Nanobody replacements against an SCP2 domain-containing protein from Actinomycetota

Target sequence: MIEDILKQFKSNLTDKNIDLSSIYFEITDIDKTFNLDSCVQINSSIEDGKFLKFKISTENLLLIVKGKKHPEDLLFNEKVKISGDISILAP

Starting nanobody, numbered sequentially along its chain: DVQLVESGGGLVQAGGSLRLSCAASGFTSNYYADYWGRQAPGKGREWVSGINGRTGKTAYASSVKGRFTISRDNAKNTLYLQMNNLKPEDTALYYCVKGAYDGSGYYFLRLAKFYWGQGTQVTVSS

Backbone model:
């Protein structure tokens, strides 16, 4: 379920210069964290250094993937939270 | 061209307050999202706070929520960060970031062209 949603999120990205292996999604309703590049759940904490994590519910992630909500709108309504290194999005 | 100039940094004791300013020029639209970021020694560029230029809604990193307040004076095209109850962990180079909010892109932070200032140093002593 989450893996398939992340595969669609990944396929919707148009910028190929972003290091997806450094991007993580923490899915709040199931309390699980996934790597965006592999689309697979991780079982350990994220390493220090260069990572970017989005904390978001399954429902809101699906709304982004389906194009029903823009990610920044969710950010400013506190439906997604960001931590880590934002320069990953602007290499 | 967009230019960003941060000011208001300095040395302050733990528990103190500072107000940072970011003067911007060259913007053609009020739809830009504005952010504060910071970079502590040996760390990456941490997102601190943001304000949506269209709606005025704000968001904060959990580490600063309740202590920091972002605001914007649209008439002066100036972004502010009020920092209260400062801690040594807040020591960093603080910089403002502007991104164009166009509403059409899927990866909103990337679709906005990021403009970075040179930063203003905040040092919090214990």
């Amino acid at each position: 379920m989450i893996e398939d949603i992340l595969k669609q999120f990944k396929s919707n990205l148009t910028d190929k210069n972003i290091d997806l292996s450094s991007i993580y999604f923490e899915i709040t309703d199931i309390d699980k964290t996934f790597n965006l590049d592999s689309c697979v759940q991780i079982n350990s904490s994220i390493e220090d250094g260069k990572f970017l994590k989005f904390k978001i519910s399954t429902e809101n992630l699906l709304l982004i993937v389906k194009g029903k909500k823009h990610p920044e709108d969710l950010l400013f309504n506190e439906k997604v939270k960001i931590s880590g290194d934002i320069s990953i999005l602007a290499p | 061209d967009v230019q960003l100039v941060e000011s208001g940094g300095g040395l302050v004791q733990a528990g103190g307050s500072l107000r940072l300013s970011c003067a911007a020029s060259g913007f053609t639209s009020n739809y830009y999202a504005d952010y504060w970021g910071r970079q502590a020694p040996g760390k990456g560029r941490e997102w601190v706070s943001g304000i949506n230029g269209r709606t005025g809604k704000t968001a904060y990193a959990s580490s600063v929520k309740g202590r920091f307040t972002i605001s914007r004076d649209n008439a002066k095209n100036t972004l502010y960060l009020q920092m209260n109850n400062l801690k040594p962990e807040d020591t960093a180079l603080y910089y403002c970031v502007k991104g164009a909010y166009d509403g059409s892109g899927y990866y909103f932070l990337r679709l906005a062209k990021f403009y970075w200032g040179q930063g203003t140093q905040v040092t919090v002593s214990s």

However plausible they look, the structures and binding effects described here are computed predictions, not measurements.

1. Q: What does F108W, in the binder's CDR3 loop, do to the starting design? A: Predicted binding is about unchanged, so the starting design remains the current lead. F108 rests on target P71, and the larger tryptophan also reaches target F9 and F54. Other contacts form, but binder L109 leaves target L89, so gains and losses may cancel.

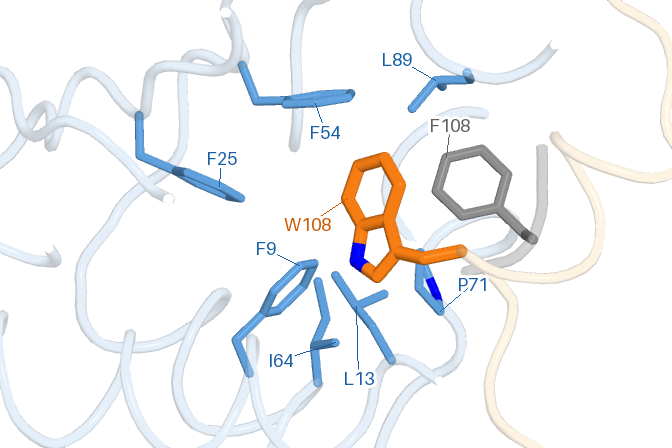
F108W is shown near target F9, F54 and P71, with the old side chain gray, the new one orange and target residues blue. Only one of the repeated predictions is pictured each time, with dashes for its possible hydrogen bonds; the discussion ignores those that don't recur across predictions.

2. Q: How does R110V in CDR3 fare? A: It makes no clear difference to predicted binding and is not kept. Neither arginine nor valine holds a lasting contact with the target, which suggests that the positive charge contributes little here.

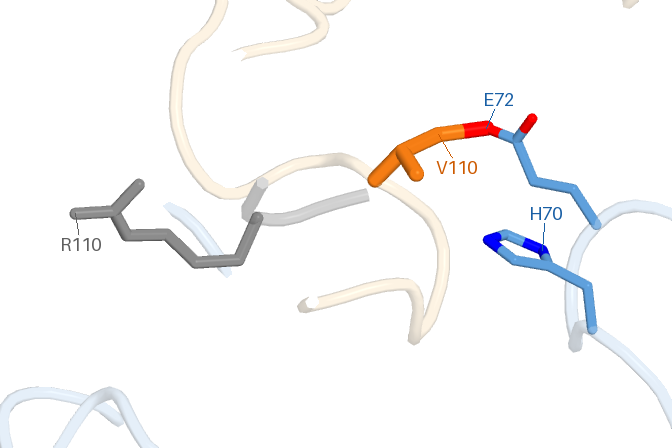
R110V is shown with target H70 and E72, the old binder overlaid on the new pose.

3. Q: What follows from G105S in CDR3? A: It brings a predicted gain, and this design becomes the current lead. Neither residue steadily touches the target, but binder W47 now meets target I82, and binder Y106 meets target G67. Serine is less flexible than glycine and may act indirectly by shaping the loop.

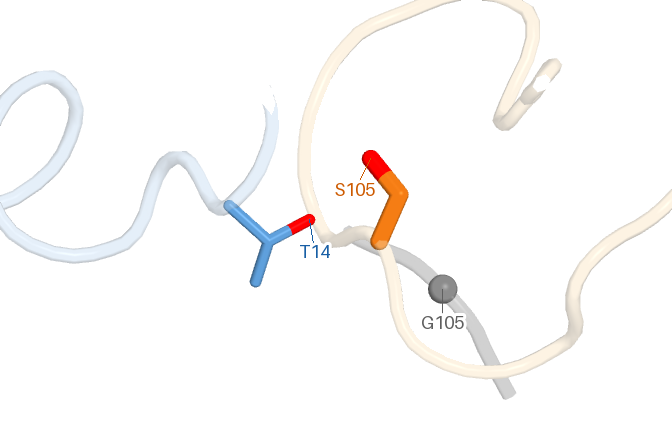
G105S is shown with target T14.

4. Q: What happens when N52L and K57N are combined in CDR2? A: The predicted loss is large, and both are dropped. In the current lead, both residues lie against target F76, and K57 hydrogen-bonds to target N77. The new design cannot be placed reliably on the target, and neither replacement can be blamed alone.

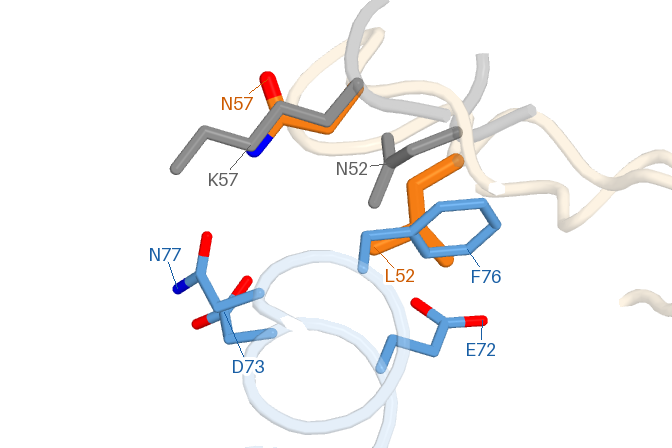
N52L and K57N appear with target E72, D73, F76 and N77.

5. Q: What about N52W by itself? A: This design is a far poorer predicted binder and is set aside. No dependable binding arrangement emerges. The compact asparagine sits against target F76, so tryptophan may be too bulky for that space.

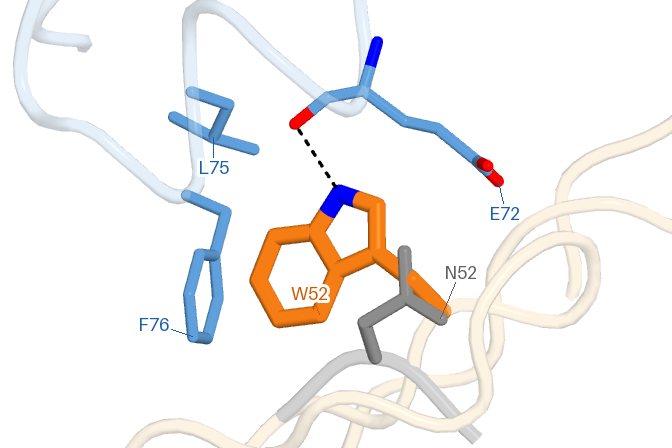
N52W appears with target E72, L75 and F76.

6. Q: How do K57Y, A59H and R110T perform together? A: They are expected to hurt binding badly, and none is kept. Beforehand, K57 contacts target F76 and N77, A59 tucks against target L75 and F76, and R110 has no stable partner. Two new rings might crowd the CDR2 surface, but the modelled complex is too uncertain to show this.

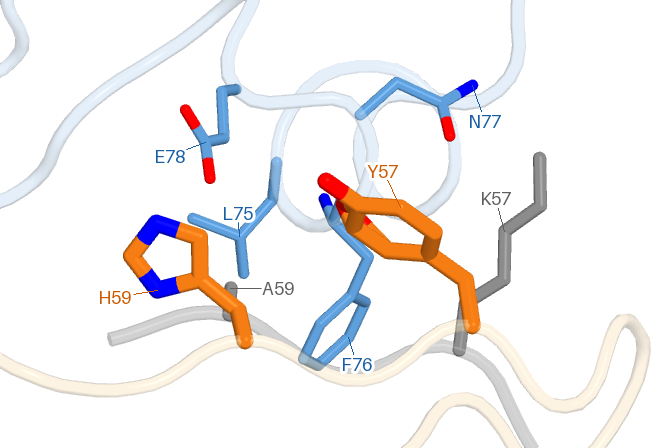
A59H and K57Y are drawn with target L75, F76, N77 and E78.

7. Q: What is the effect of Y106L in CDR3? A: It is predicted to impair binding, so tyrosine stays. Y106 touches target N12 and G67, whereas leucine keeps only N12. In the present loop arrangement, a broad ring probably spans this surface better than a shorter, branched side chain.

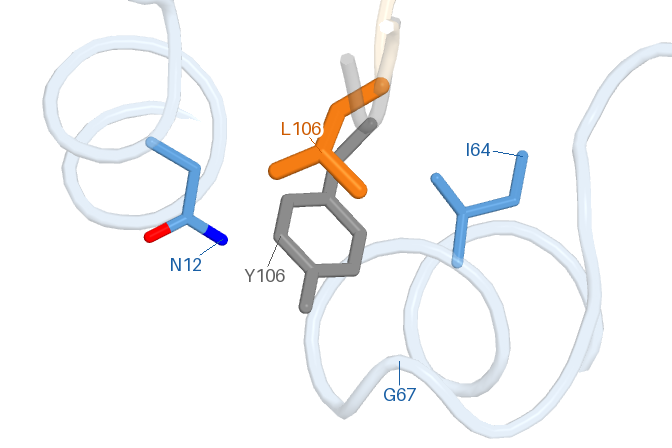
Y106L is drawn with target N12, I64 and G67.

8. Q: What comes of pairing Y35F in CDR1 with Y106W? A: Predicted binding holds level, and the current lead stands. Y35 only grazes target E72, L75 and F76, and phenylalanine, lacking the hydroxyl, grazes just the latter two. W106 keeps target G67 but loses N12. New contacts elsewhere, including binder L109 with target F54, may compensate.

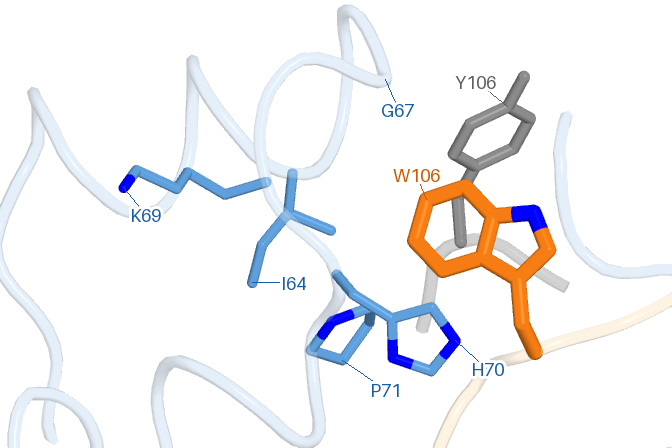
Y106W is shown with target I64, G67 and H70, the old binder overlaid on the new pose.

9. Q: How does the binder respond to F114Y in CDR3? A: The replacement is neutral for predicted binding and is not adopted. F114 lies on target L89 and A90, while the more polar tyrosine merely brushes target E72. Binder Y106 trades target G67 for F9 and a hydrogen bond to N12, perhaps offsetting that loss.

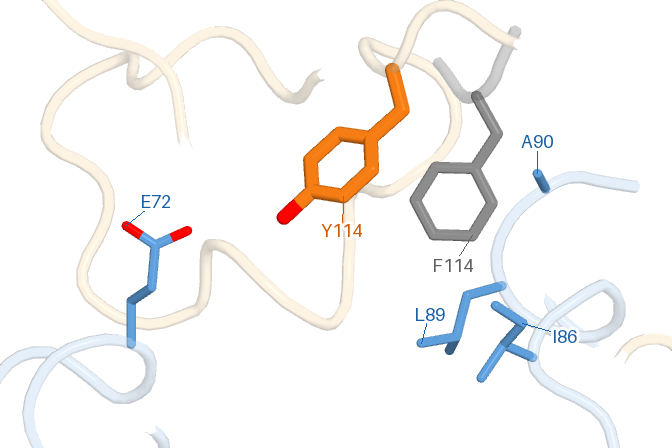
F114Y is shown with target E72, I86, L89 and A90.

10. Q: What does T58S do in CDR2? A: Expected binding stays much the same, so threonine remains. Both side chains only skim target F76, so the extra methyl group seems unimportant. Binder R45 loses a backbone hydrogen bond to target D85 without evident cost.

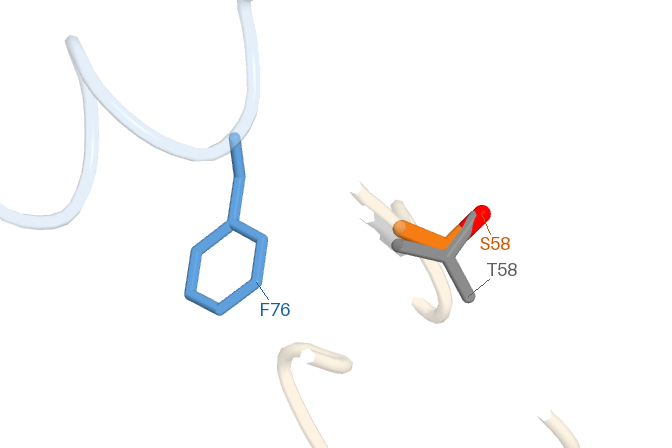
T58S appears with target F76.

11. Q: Where do N52F, L109R and R110S take the design? A: They give a large predicted loss and are discarded. N52 normally meets target F76, L109 meets target L89, and R110 holds no regular contact. A bulky ring at 52 or a charge facing a nonpolar surface could be responsible, but there is no trustworthy model of the new contacts.

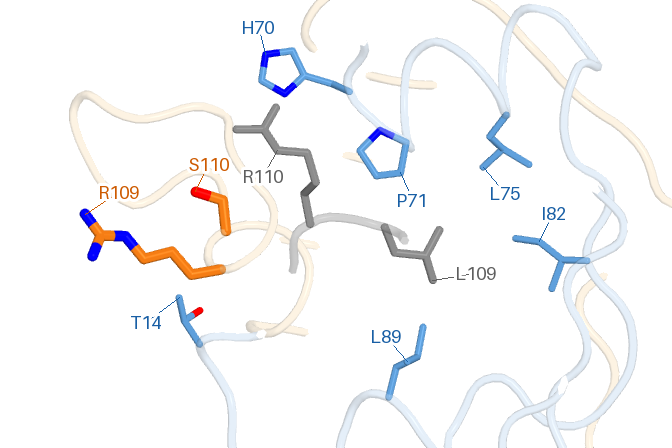
L109R and R110S are overlaid on the earlier design's pose, with target P71, L75, I82 and L89.

12. Q: What is the result of Y35A? A: The design is a poorer predicted binder, and tyrosine is retained. Y35 touches target E72, L75 and F76 only lightly, yet with alanine the binder's placement becomes uncertain. Since design 8 tolerates phenylalanine, the ring may provide support that its light contacts do not reveal.

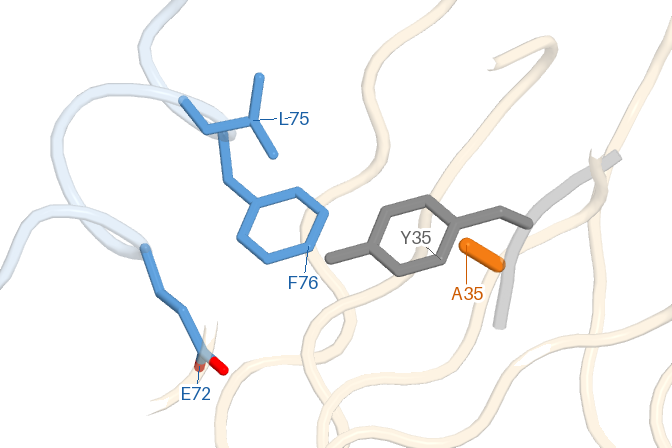
Y35A is drawn with target E72, L75 and F76.

13. Q: How does the combination of G50L, Y107E and F114V turn out? A: It is expected to hurt binding and is not carried forward. In the current lead, G50 lies just beside target F76, Y107 covers target F9, L13 and D15, and F114 covers target L89 and A90. Crowding, charge repulsion or lost aromatic packing could each contribute, but the new arrangement is unresolved.

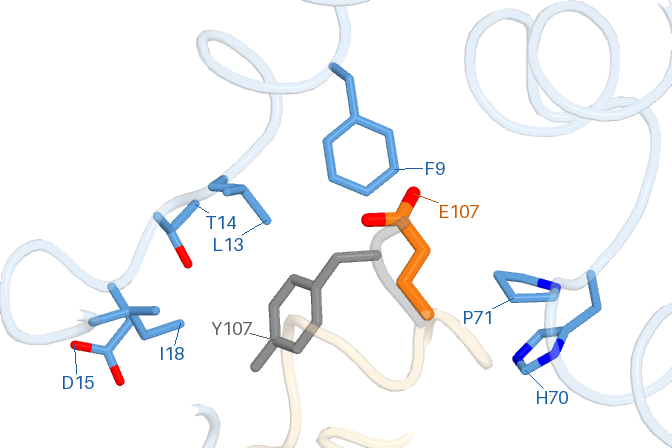
Y107E is drawn with target F9, L13 and D15.

14. Q: What happens with R110P? A: It is predicted to improve binding and joins G105S in the current lead. Arginine has no lasting partner, whereas proline rests on target E72, and binder R45 picks up target S87. Because valine makes no difference here, the benefit probably comes from proline's ring and constrained backbone more than from removing the charge.

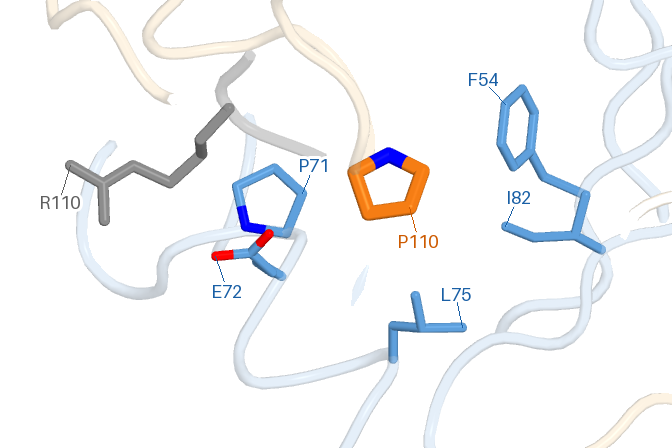
R110P is shown with target P71, E72 and L75, the old binder overlaid on the new pose.

15. Q: What do F108W and F114Q do together? A: They make a better predicted binder, and both enter the current lead. F108 contacts only target L13, while tryptophan spreads across target F9, N12, L13, I64 and V65 and hydrogen-bonds to the N12 backbone, which phenylalanine's ring cannot do. Q114 gives up target L89, keeps A90 and hydrogen-bonds to the I86 backbone. F108W alone is neutral in design 1, so the gain may depend on Q114 or on the altered loop.

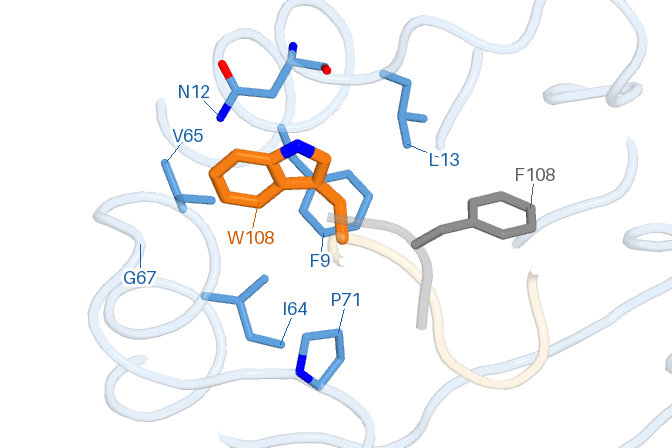
F108W appears with target F9, N12, L13, I64 and V65.

16. Q: What is the outcome of I51T, Y106R and L109F? A: The set is expected to help binding, and all three pass into the current lead. F109 retains leucine's contacts with target F9, L13 and F54 and adds I23, L36 and L89. Position 51 still only grazes target F76. Y106 has no firm contact at this stage, and arginine just brushes target K66 and G67. Fuller hydrophobic packing by F109 is a plausible cause, though no design isolates it.

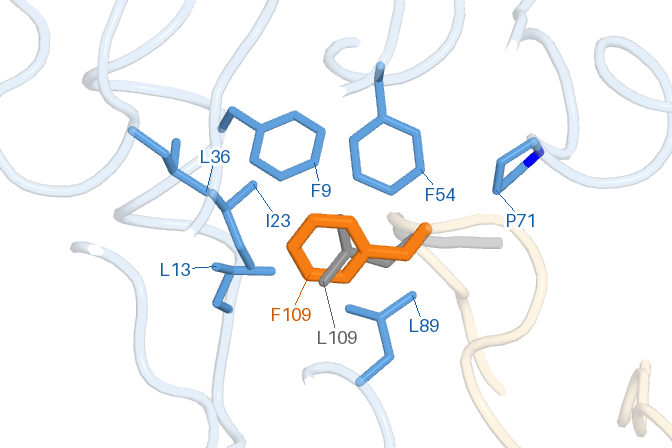
L109F appears with target F9, L13, I23, L36, F54 and L89.

17. Q: How do N52F, R106T and P110F affect the design? A: A large predicted loss results, and none is kept. P110 now nestles among target F54, P71, L75 and I82, whereas F110 meets F54 and L89. Position 52 moves from target F76 to E72 and L75, while 106 stays peripheral. The binder shifts, and despite some new contacts, its A33 and Y35 leave target F76 and its Y35 loses a hydrogen bond to target E72. The added rings may push it out of register.

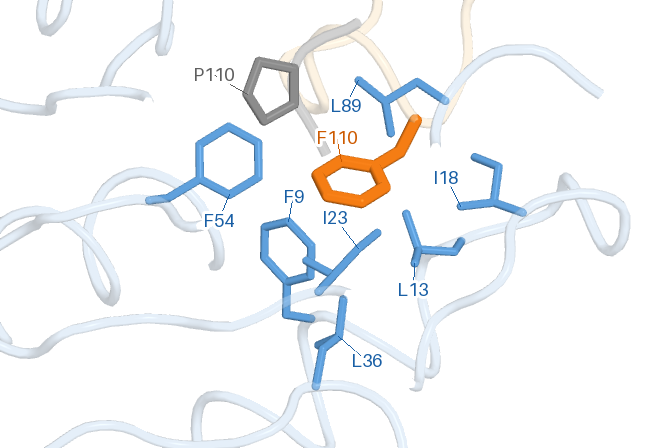
P110F is shown with target F9, F54 and L89, the old binder overlaid on the new pose.

18. Q: What does Y107F do in CDR3? A: It is predicted to impair binding, so the current lead is unchanged. Y107 leans on target H70, while phenylalanine moves to target N12 and G67. The hydroxyl may help orient the ring, although the contacts show no hydrogen bond that explains the loss.

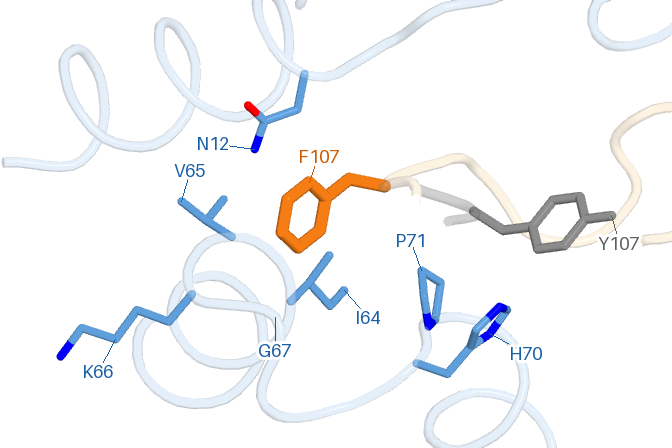
Y107F is drawn with target N12, G67 and H70.

19. Q: How does Y101F in CDR3 compare with the current lead? A: Predicted binding is about equal, and the replacement is not taken up. Phenylalanine keeps target H70 and adds E72, while binder W108 loses its hydrogen bond to the target N12 backbone. These changes may balance out.

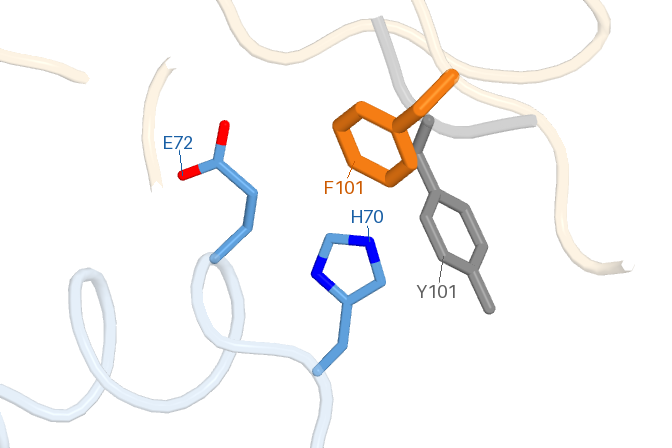
Y101F is drawn with target H70 and E72.

The best overall is design 16, a far better predicted binder than the start, with a confidently modelled interface. It carries I51T, G105S, Y106R, F108W, L109F, R110P and F114Q.

Final sequence: DVQLVESGGGLVQAGGSLRLSCAASGFTSNYYADYWGRQAPGKGREWVSGTNGRTGKTAYASSVKGRFTISRDNAKNTLYLQMNNLKPEDTALYYCVKGAYDGSSRYWFPLAKQYWGQGTQVTVSS

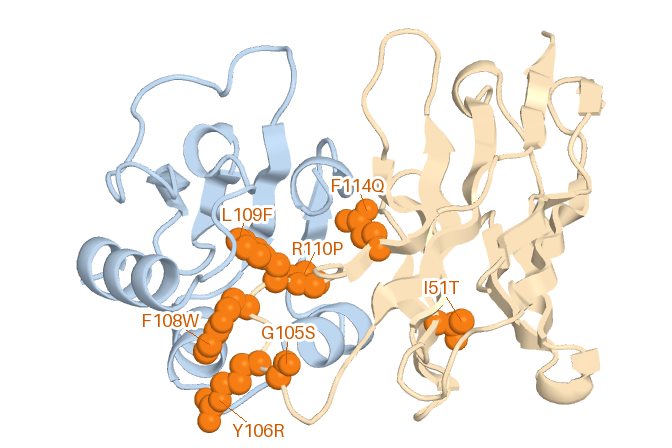
The whole final complex is shown with the target pale blue, the binder pale orange and the side chains that differ from the start as orange spheres.

The predictions favor a CDR3 that fills the target's hydrophobic surface. Binder W108 covers target F9, L13, I64 and V65, binder F109 reaches target I23, L36, F54 and L89, and a compact P110 fits against target P71, L75 and I82. Serine at 105 appears to help indirectly. Hydrogen bonds border this core, from binder W108 and Q114 to the backbones of target N12 and I86, and from binder Y35 and the L111 backbone to target E72. Beside target H70, the binder does best with tyrosine at 107 and accepts tyrosine or phenylalanine at 101.

A second patch surrounds target F76 with the binder's small A33, N52 and A59 and its aromatic Y35, while binder K57 bonds to target N77. Framework residues R45, W47 and W116 meet the target around I86, and binder K65 forms a salt bridge with target E78, though no design tests these four.

The predictions argue against removing the ring at 35 and, above all, against large hydrophobic residues at 52. Every design with one there shows a large predicted loss, although only N52W is tested alone. They favor keeping the binder compact around target F76 and placing aromatic bulk at 108 and 109.